Researcher: How does a binder grip a mostly helical surface where greasy side chains lie among charged ones, and covering a charge means stripping away its water? That is the problem posed by this DUF6664 domain-containing protein from Eubacteriales.

The target sequence, possibly a single domain, is: MAKDLSFSTFLDEYDTDFFDYLSKTSTACHSETRYKELTEKIKTLYEQYPNVRKVLDVDRPCELSAEECTALSEVLKCKNEIANLELKEVYFKGCIDCVSYLKKLSIL

The starting nanobody is: QVQLQESGGGLVQPGGSLRLSCAASGFPIEDSTMSWVRQAPGEGREWVSDISAPLGTTYYADSVKGRFTIARDNVKNTLYLLMDSLKSDDTAVYYCARHVELYFLGLSRDYWGQGTQVTVSS

Modelled complex:
């Protein structure tokens, strides 16, 4: 029974790489106006404060001024909001996957 | 399935030009940050250029700025690197890379092509 039980979940013996599965799921938020606004804001902050980009995305340590630290905080706030948009997409995908799982188990 | 296939490398004289192509499949090229990275014999990989998603903002390493141009064609799903004023120091295997970030996990992953050889010699 255990070896023959097969269903689609994020954590079981699913053939799809988990990171790739979540990546595909989360791309739905990329079309949202808010997502585009947040990415534009990050772009603008990085253009004005290149050292913030080096610290966050290039992983290169450097000293930051107080103004650069404020910009870094704003970038992190944008990334956190993007994370919430991604999480919402993943949550609803989990709801859909649950329906398929229950059908496979003949509960639905 | 994500796949990246580079082409357009070859032998060229100093001062010459080449255009590298990277055909992408399995994802819309405008949905990810795309990069060119090169590796000379016996050296580590050196970042060359990025084009970011979705805005298409371009970034260049100082060693190639003003000589190389990164571009993407969303219809053909292809990334390009236009290389002008080539120098012997540009000799390397050039890799196309896709960078994917999941902010809610704080994780990222890079996907690589097999590379194309560029040789600049007189």
């Amino acid at each position: 029974m255990a070896k023959d039980l097969s269903f689609s979940t994020f954590l079981d013996e699913y053939d799809t790489d988990f990171f790739d599965y979540l990546s595909k799921t989360s791309t739905a938020c990329h079309s949202e106006t808010r997502y585009k606004e947040l990415t534009e804001k990050i772009k603008t902050l990085y253009e004005q404060y290149p050292n913030v980009r080096k610290v966050l995305d290039v992983d290169r340590p450097c000293e930051l001024s107080a103004e650069e630290c404020t910009a870094l905080s704003e970038v992190l706030k944008c990334k956190n909001e993007i994370a919430n948009l991604e999480l919402k997409e993943v949550y609803f995908k989990g709801c859909i996957d649950c329906v398929s799982y229950l059908k496979k188990l003949s509960i639905l | 399935q994500v796949q990246l296939q580079e082409s357009g490398g070859g032998l060229v004289q100093p001062g010459g030009s080449l255009r590298l192509s990277c055909a992408a499949s399995g994802f819309p090229i405008e949905d990810s940050t795309m990069s060119w990275v090169r590796q000379a014999p016996g050296e580590g990989r050196e970042w060359v250029s990025d084009i970011s998603a979705p805005l298409g903002t371009t970034y260049y390493a100082d060693s190639v700025k003003g000589r190389f141009t990164i571009a993407r064609d969303n219809v053909k799903n292809t990334l390009y690197l236009l290389m002008d004023s080539l120098k012997s120091d540009d000799t390397a295997v050039y890799y196309c890379a896709r960078h994917v970030e999941l902010y809610f996990l704080g994780l990222s992953r890079d996907y690589w092509g097999q590379g194309t050889q560029v040789t600049v010699s007189s």

Modeller: The structures and binding effects are all computed, and only experiments could confirm them. Numbering runs sequentially along each chain, with no antibody scheme. Each variant is compared with the parent sequence, meaning the best design so far.

Researcher: What does L102→R/L107→W do in the binder's CDR3 loop?

Modeller: It is expected to reduce affinity. L102 lies against target F19, L22 and S23. Arginine hydrogen-bonds to target S23 and S26 but leaves F19 and L22, while position 107 only grazes the target with either side chain. The new polar bonds may not repay the lost hydrophobic contact.

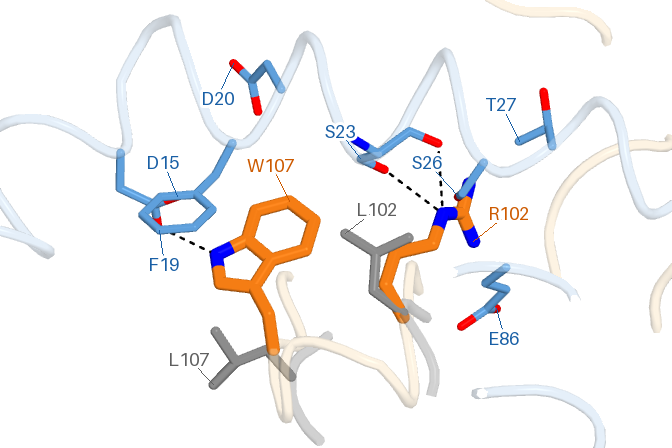
L102→R/L107→W near target F19, S23 and S26, with old side chains gray, new ones orange and target residues blue. These views use one predicted model apiece and draw its polar contacts as dashes; some don't hold up in repeat predictions, and the text doesn't count them.

Researcher: And L105→V/R109→G, in the same loop?

Modeller: The calculation strongly disfavors it. R109 forms salt bridges with target D17 and D20 and rests on F19, whereas L105 just brushes target L22. The variant has no reliable binding geometry, plausibly because glycine supplies neither arginine's charge nor its packing surface.

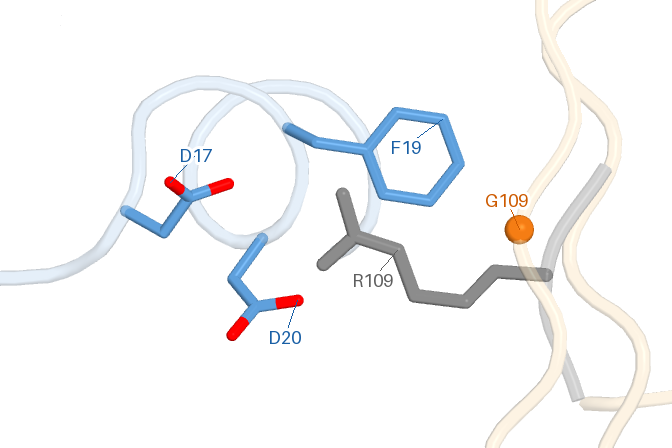
R109→G beside target D17, F19 and D20.

Researcher: What about Y59→S/Y111→A?

Modeller: The predicted effect is negative. Y59 in CDR2 lies against target R53, and Y111 in CDR3 hydrogen-bonds to target D20. Small side chains probably cannot span those gaps, though the variant's placement is too uncertain to tell.

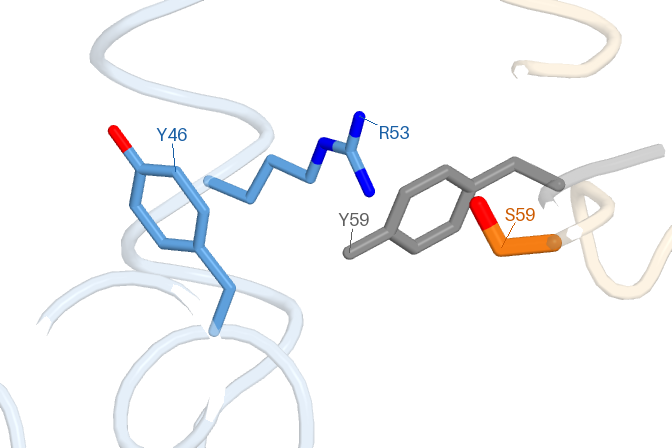
Y59→S beside target Y46 and R53.

Researcher: How does R98→S/Y111→H fare in CDR3?

Modeller: It is predicted to bind more weakly. R98 only skims target S23, and neither new residue keeps a steady contact. Y111's hydrogen bond to target D20 disappears, perhaps because histidine is shorter, and CDR2 loses packing against target T39 and K43.

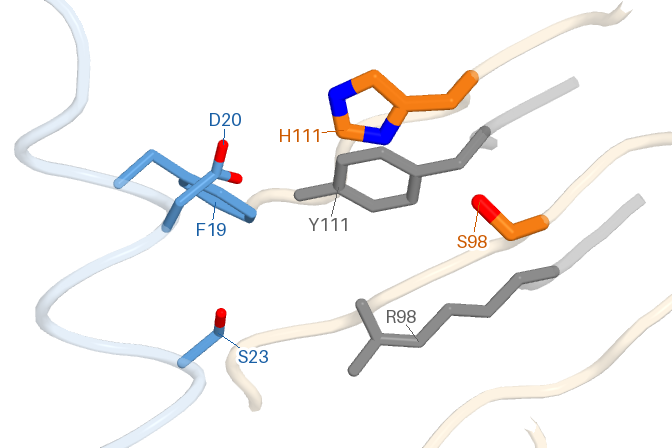
R98→S/Y111→H near target F19, D20 and S23.

Researcher: What happens with T57→S/Y103→P?

Modeller: This pair is expected to enhance affinity and enters the parent sequence. In CDR2, serine keeps threonine's contact with target K43. In CDR3, Y103 touches target K79, I82, A83 and E86, with a backbone hydrogen bond to E86, while proline keeps only A83. Elsewhere some packing is lost, but binder D31, P54 and L107 gain contact with target T27, H30 and F19, respectively. Proline may stiffen the loop in a useful shape, although its effect cannot be separated from serine's.

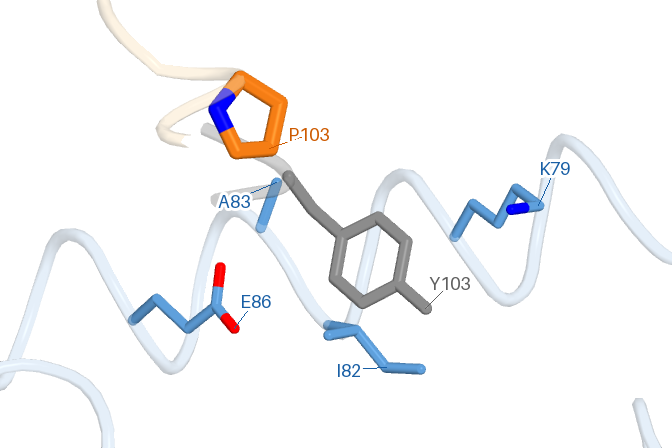
Y103→P beside target K79, I82, A83 and E86.

Researcher: What about D31→L/L55→Y, in CDR1 and CDR2?

Modeller: It is predicted to destabilize the complex. Leucine, like aspartate, touches target T27. Tyrosine retains L55's contacts with target T39 and E40 but loses K43, and binder P54 leaves target H30. The bulkier ring may fit this helix less well.

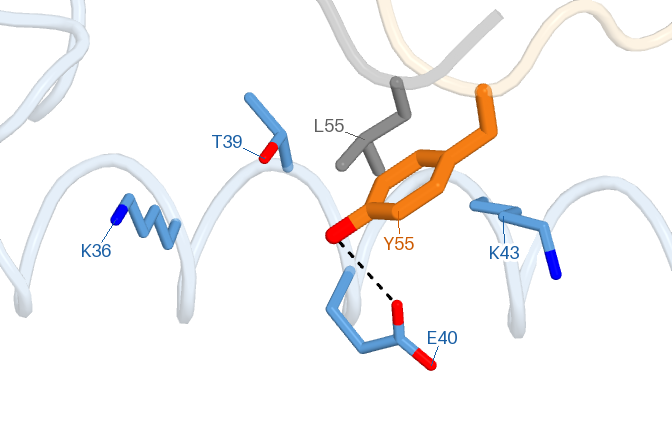
L55→Y near target T39, E40 and K43.

Researcher: And D50→P/S57→I, both in CDR2?

Modeller: The predicted effect is strongly negative. Position 57 still meets target K43, but D50's salt bridge to target R53 gives way to a glancing contact. Beyond removing the charge, proline may distort the strand supporting the loop.

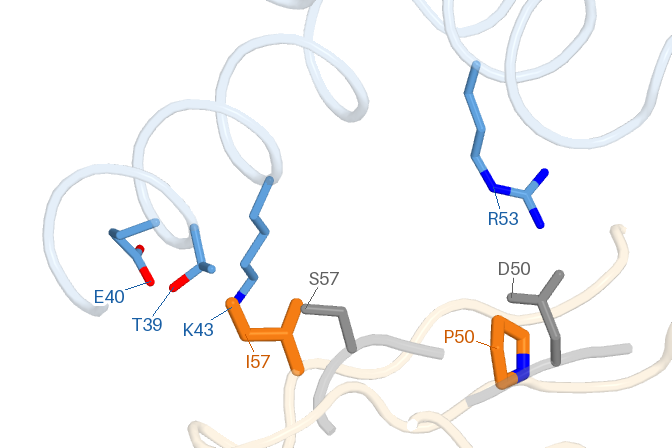
D50→P/S57→I near target K43 and R53.

Researcher: What comes of Y59→W/P103→V?

Modeller: The calculation disfavors it. Valine recovers the contacts tyrosine had at 103, including the backbone bond to target E86. However, tryptophan loses Y59's hold on target Y46 and R53, and binder D50 loses its salt bridge. The CDR2 losses may outweigh the CDR3 gains.

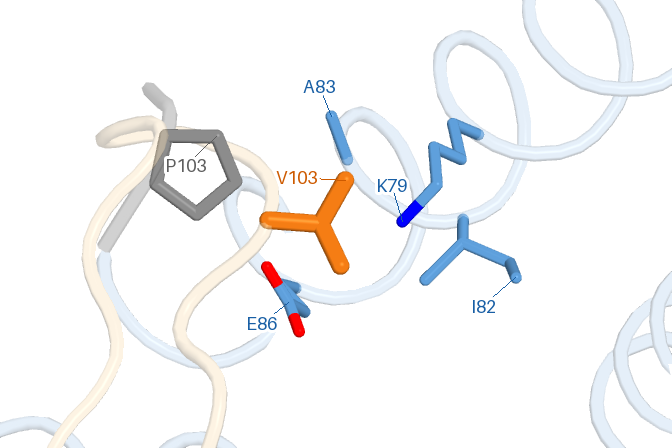
P103→V beside target K79, I82, A83 and E86.

Researcher: And Y59→I/L107→V?

Modeller: That variant is predicted to bind more weakly. Valine preserves L107's contact with target F19, while isoleucine keeps target R53 but misses Y46. Tyrosine's reach and shape may suit this spot, since variants with smaller and larger replacements alike fall behind.

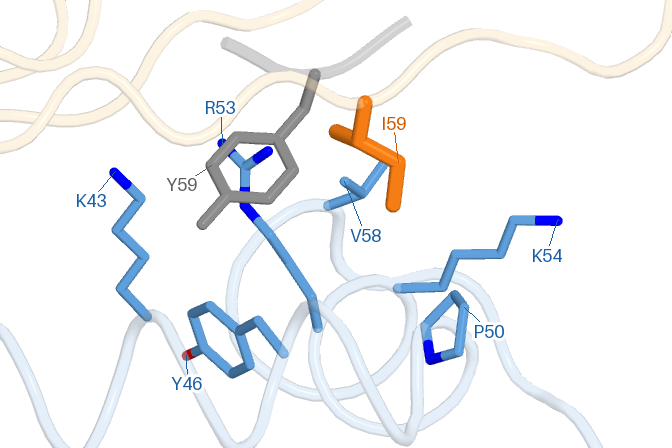
Y59→I near target Y46 and R53.

Researcher: What does F104→G/R109→Y do in CDR3?

Modeller: It is expected to reduce affinity sharply, and no dependable pose emerges. In the parent sequence, F104 covers target E86, L87 and V90, while R109 pairs with target D17 and touches F19. Losing either the aromatic packing or the charge could be costly.

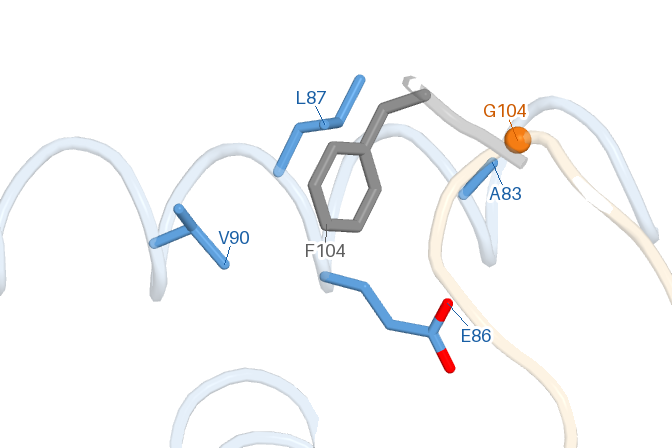
F104→G beside target E86, L87 and V90.

Researcher: How about A53→P/P54→M in CDR2?

Modeller: It is predicted to bind more tightly, and both substitutions are carried forward. The new proline grazes target H30 and Y35, where alanine had no stable contact, and methionine packs against both, as P54 did. Binder D31 gains packing and a hydrogen bond with target H30. Moving the proline may reshape CDR2 so that neighboring CDR1 sits better.

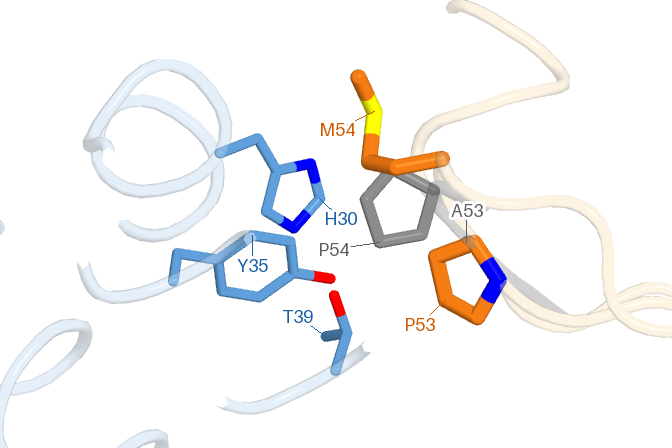
A53→P/P54→M near target H30, Y35 and T39.

Researcher: What is the effect of L102→V/R109→Y?

Modeller: It is strongly disfavored by the calculation, which cannot place the variant reliably. Valine shortens a side chain that reaches target F19, L22 and S23. Tyrosine might cover F19, but cannot reproduce R109's salt bridges to target D17 and D20.

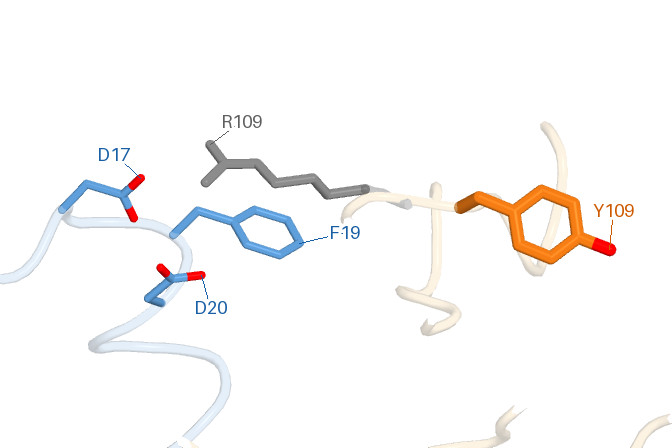
R109→Y near target D17, F19 and D20, with the variant laid onto the earlier design's pose.

Researcher: And Y59→W/R109→L?

Modeller: Much weaker binding is predicted, with no trustworthy pose. Tryptophan enlarges the ring that fits against target Y46 and R53. Leucine can mimic arginine's greasy stem, but offers no charge to the target's aspartates, a likely part of the penalty.

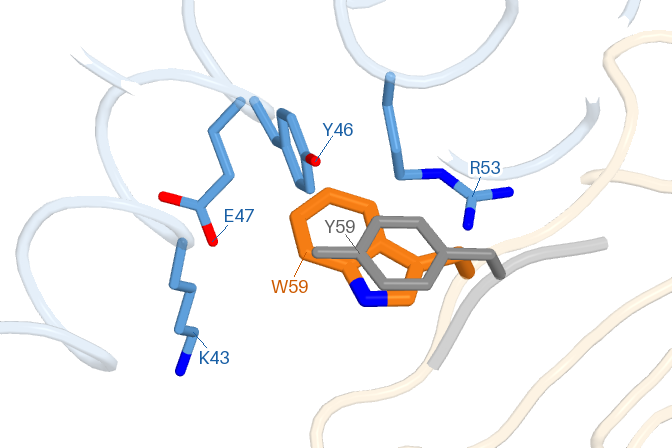
Y59→W near target Y46 and R53.

Researcher: What about L55→H/R109→T?

Modeller: It is predicted to destabilize the complex greatly, leaving the new contacts uncertain. Histidine puts a polar ring where L55 meets target T39, E40 and K43, and threonine is short and neutral. Large losses with different partner substitutions suggest that removing R109 is the shared cause.

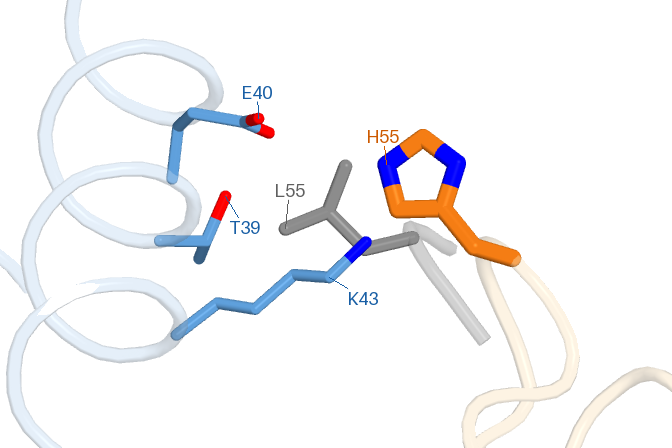
L55→H beside target T39, E40 and K43.

Researcher: How does P53→A/M54→H compare?

Modeller: The predicted effect is large and negative. Histidine keeps methionine's packing against target H30 and Y35 and even hydrogen-bonds to H30, while alanine loses proline's light touch there. Binder D31 loses its hold on H30, however, and Y59 leaves target Y46. A new local bond may come at the expense of neighboring contacts.

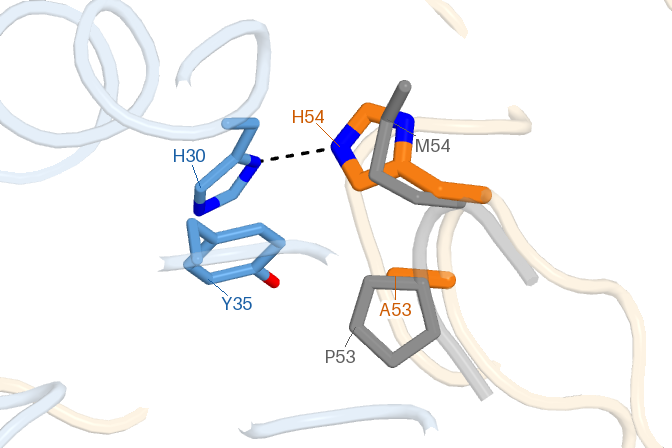
P53→A/M54→H beside target H30 and Y35.

Researcher: And R98→V/L105→R in CDR3?

Modeller: This is expected to reduce affinity substantially. R98 only brushes target D20 and S23, as L105 does target L22, and the variant has no well-defined pose. Such faint contacts do not explain so large a loss.

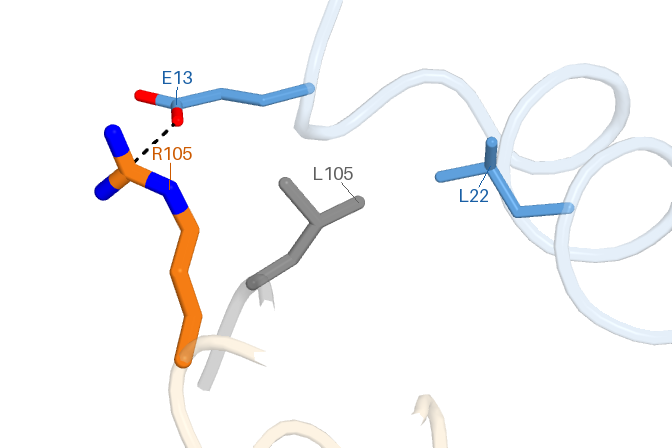
L105→R near target E13 and L22.

Researcher: What follows from D31→G/M54→P?

Modeller: The variant is predicted to bind more weakly. Proline keeps target H30 and Y35 and adds T39, but glycine scarcely reaches target T27 and H30. Losing D31's packing and its hydrogen bond to H30 is a plausible cost, as is the stiffness of adjacent prolines.

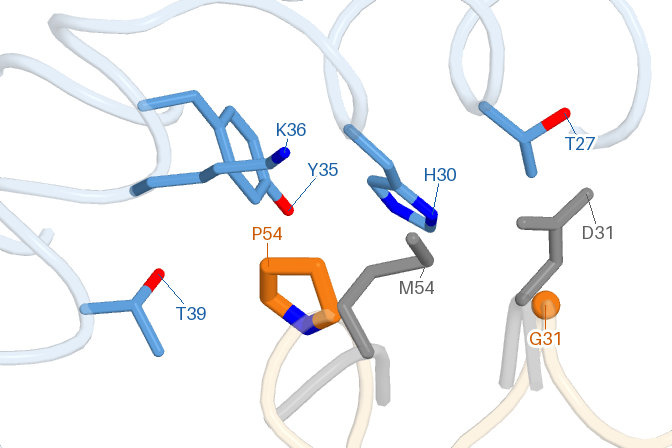
D31→G/M54→P near target T27, H30, Y35 and T39.

Researcher: What does S52→R/L107→Q do?

Modeller: It is predicted to stabilize the complex and becomes the parent sequence. S52 in CDR2 has no lasting contact, whereas arginine forms a salt bridge with target D57, despite the like charge of target R53 nearby. Glutamine keeps leucine's contact with target F19, and binder L105 settles against target L22. These gains apparently outweigh the loss of binder D50's salt bridge and W47's packing with target R53, and of L55's contact with target T39.

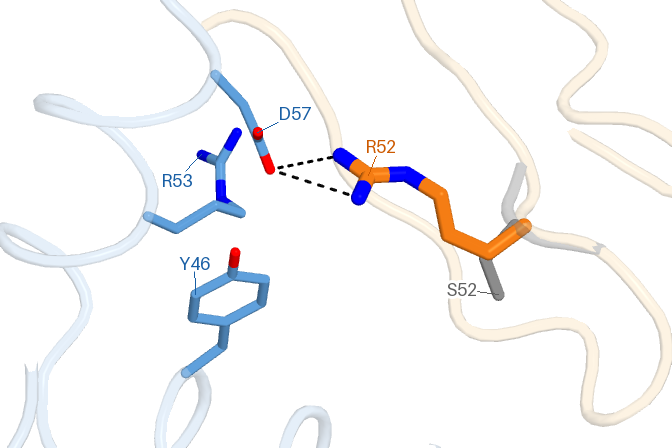
S52→R near target Y46, R53 and D57.

Researcher: And D31→E/S57→T?

Modeller: The calculation disfavors it. Glutamate keeps target T27 and gains a salt bridge to K24, but gives up aspartate's packing and hydrogen bond with H30. Threonine, like serine, touches target K43, although binder L55 no longer does. The longer acid may be a poorer match for H30.

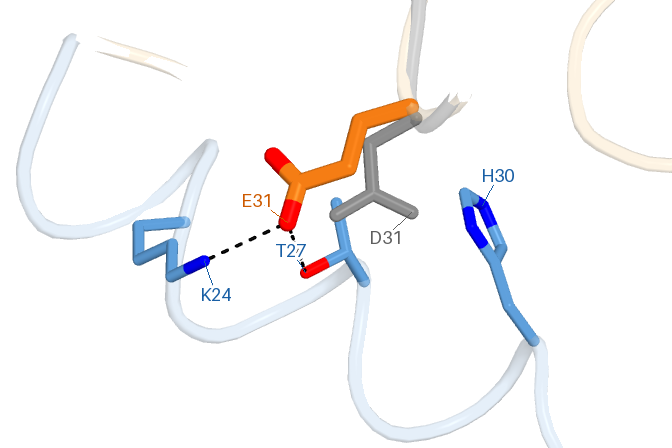
D31→E beside target K24, T27 and H30.

Researcher: Which design comes out best overall?

Modeller: The one carrying S52→R/A53→P/P54→M/T57→S/Y103→P/L107→Q. It is predicted to bind far more tightly than the start, with a confidently modelled interface.

Its sequence is: QVQLQESGGGLVQPGGSLRLSCAASGFPIEDSTMSWVRQAPGEGREWVSDIRPMLGSTYYADSVKGRFTIARDNVKNTLYLLMDSLKSDDTAVYYCARHVELPFLGQSRDYWGQGTQVTVSS

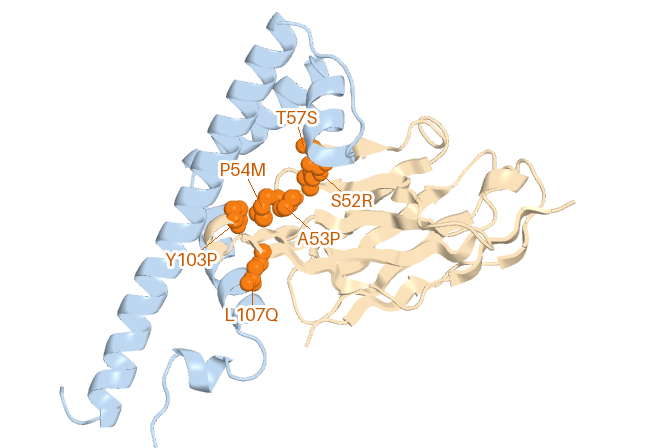
The final complex, with the target pale blue, the binder pale orange and side chains that differ from the start as orange spheres.

Researcher: What does this target want from a binder?

Modeller: The substitutions come in pairs, so preferences at single positions are inferences. In CDR3, the predictions most consistently favor arginine at 109, facing target D17 and D20, supported by a hydrogen-bonding tyrosine at 111. They favor hydrophobic V100, L102 and L105 over target F19 and L22, a compact proline at 103, and aromatic F104 against target E86, L87 and V90. Position 107 can meet F19 with a polar glutamine.

In the other loops, they favor a short acid at 31 for target H30, proline then methionine at 53 and 54 by target H30 and Y35, and leucine at 55 with a small serine at 57 against target K43. Tyrosine at 59 spans target Y46 and R53, arginine at 52 reaches target D57, and framework D62 pairs with target K54.

The predictions argue against neutral residues at 109, glycine at 104, proline at 50 and replacing either of those tyrosines. They also discourage adding a hydrogen bond or salt bridge at the expense of L102's hydrophobic packing or D31's hold on target H30.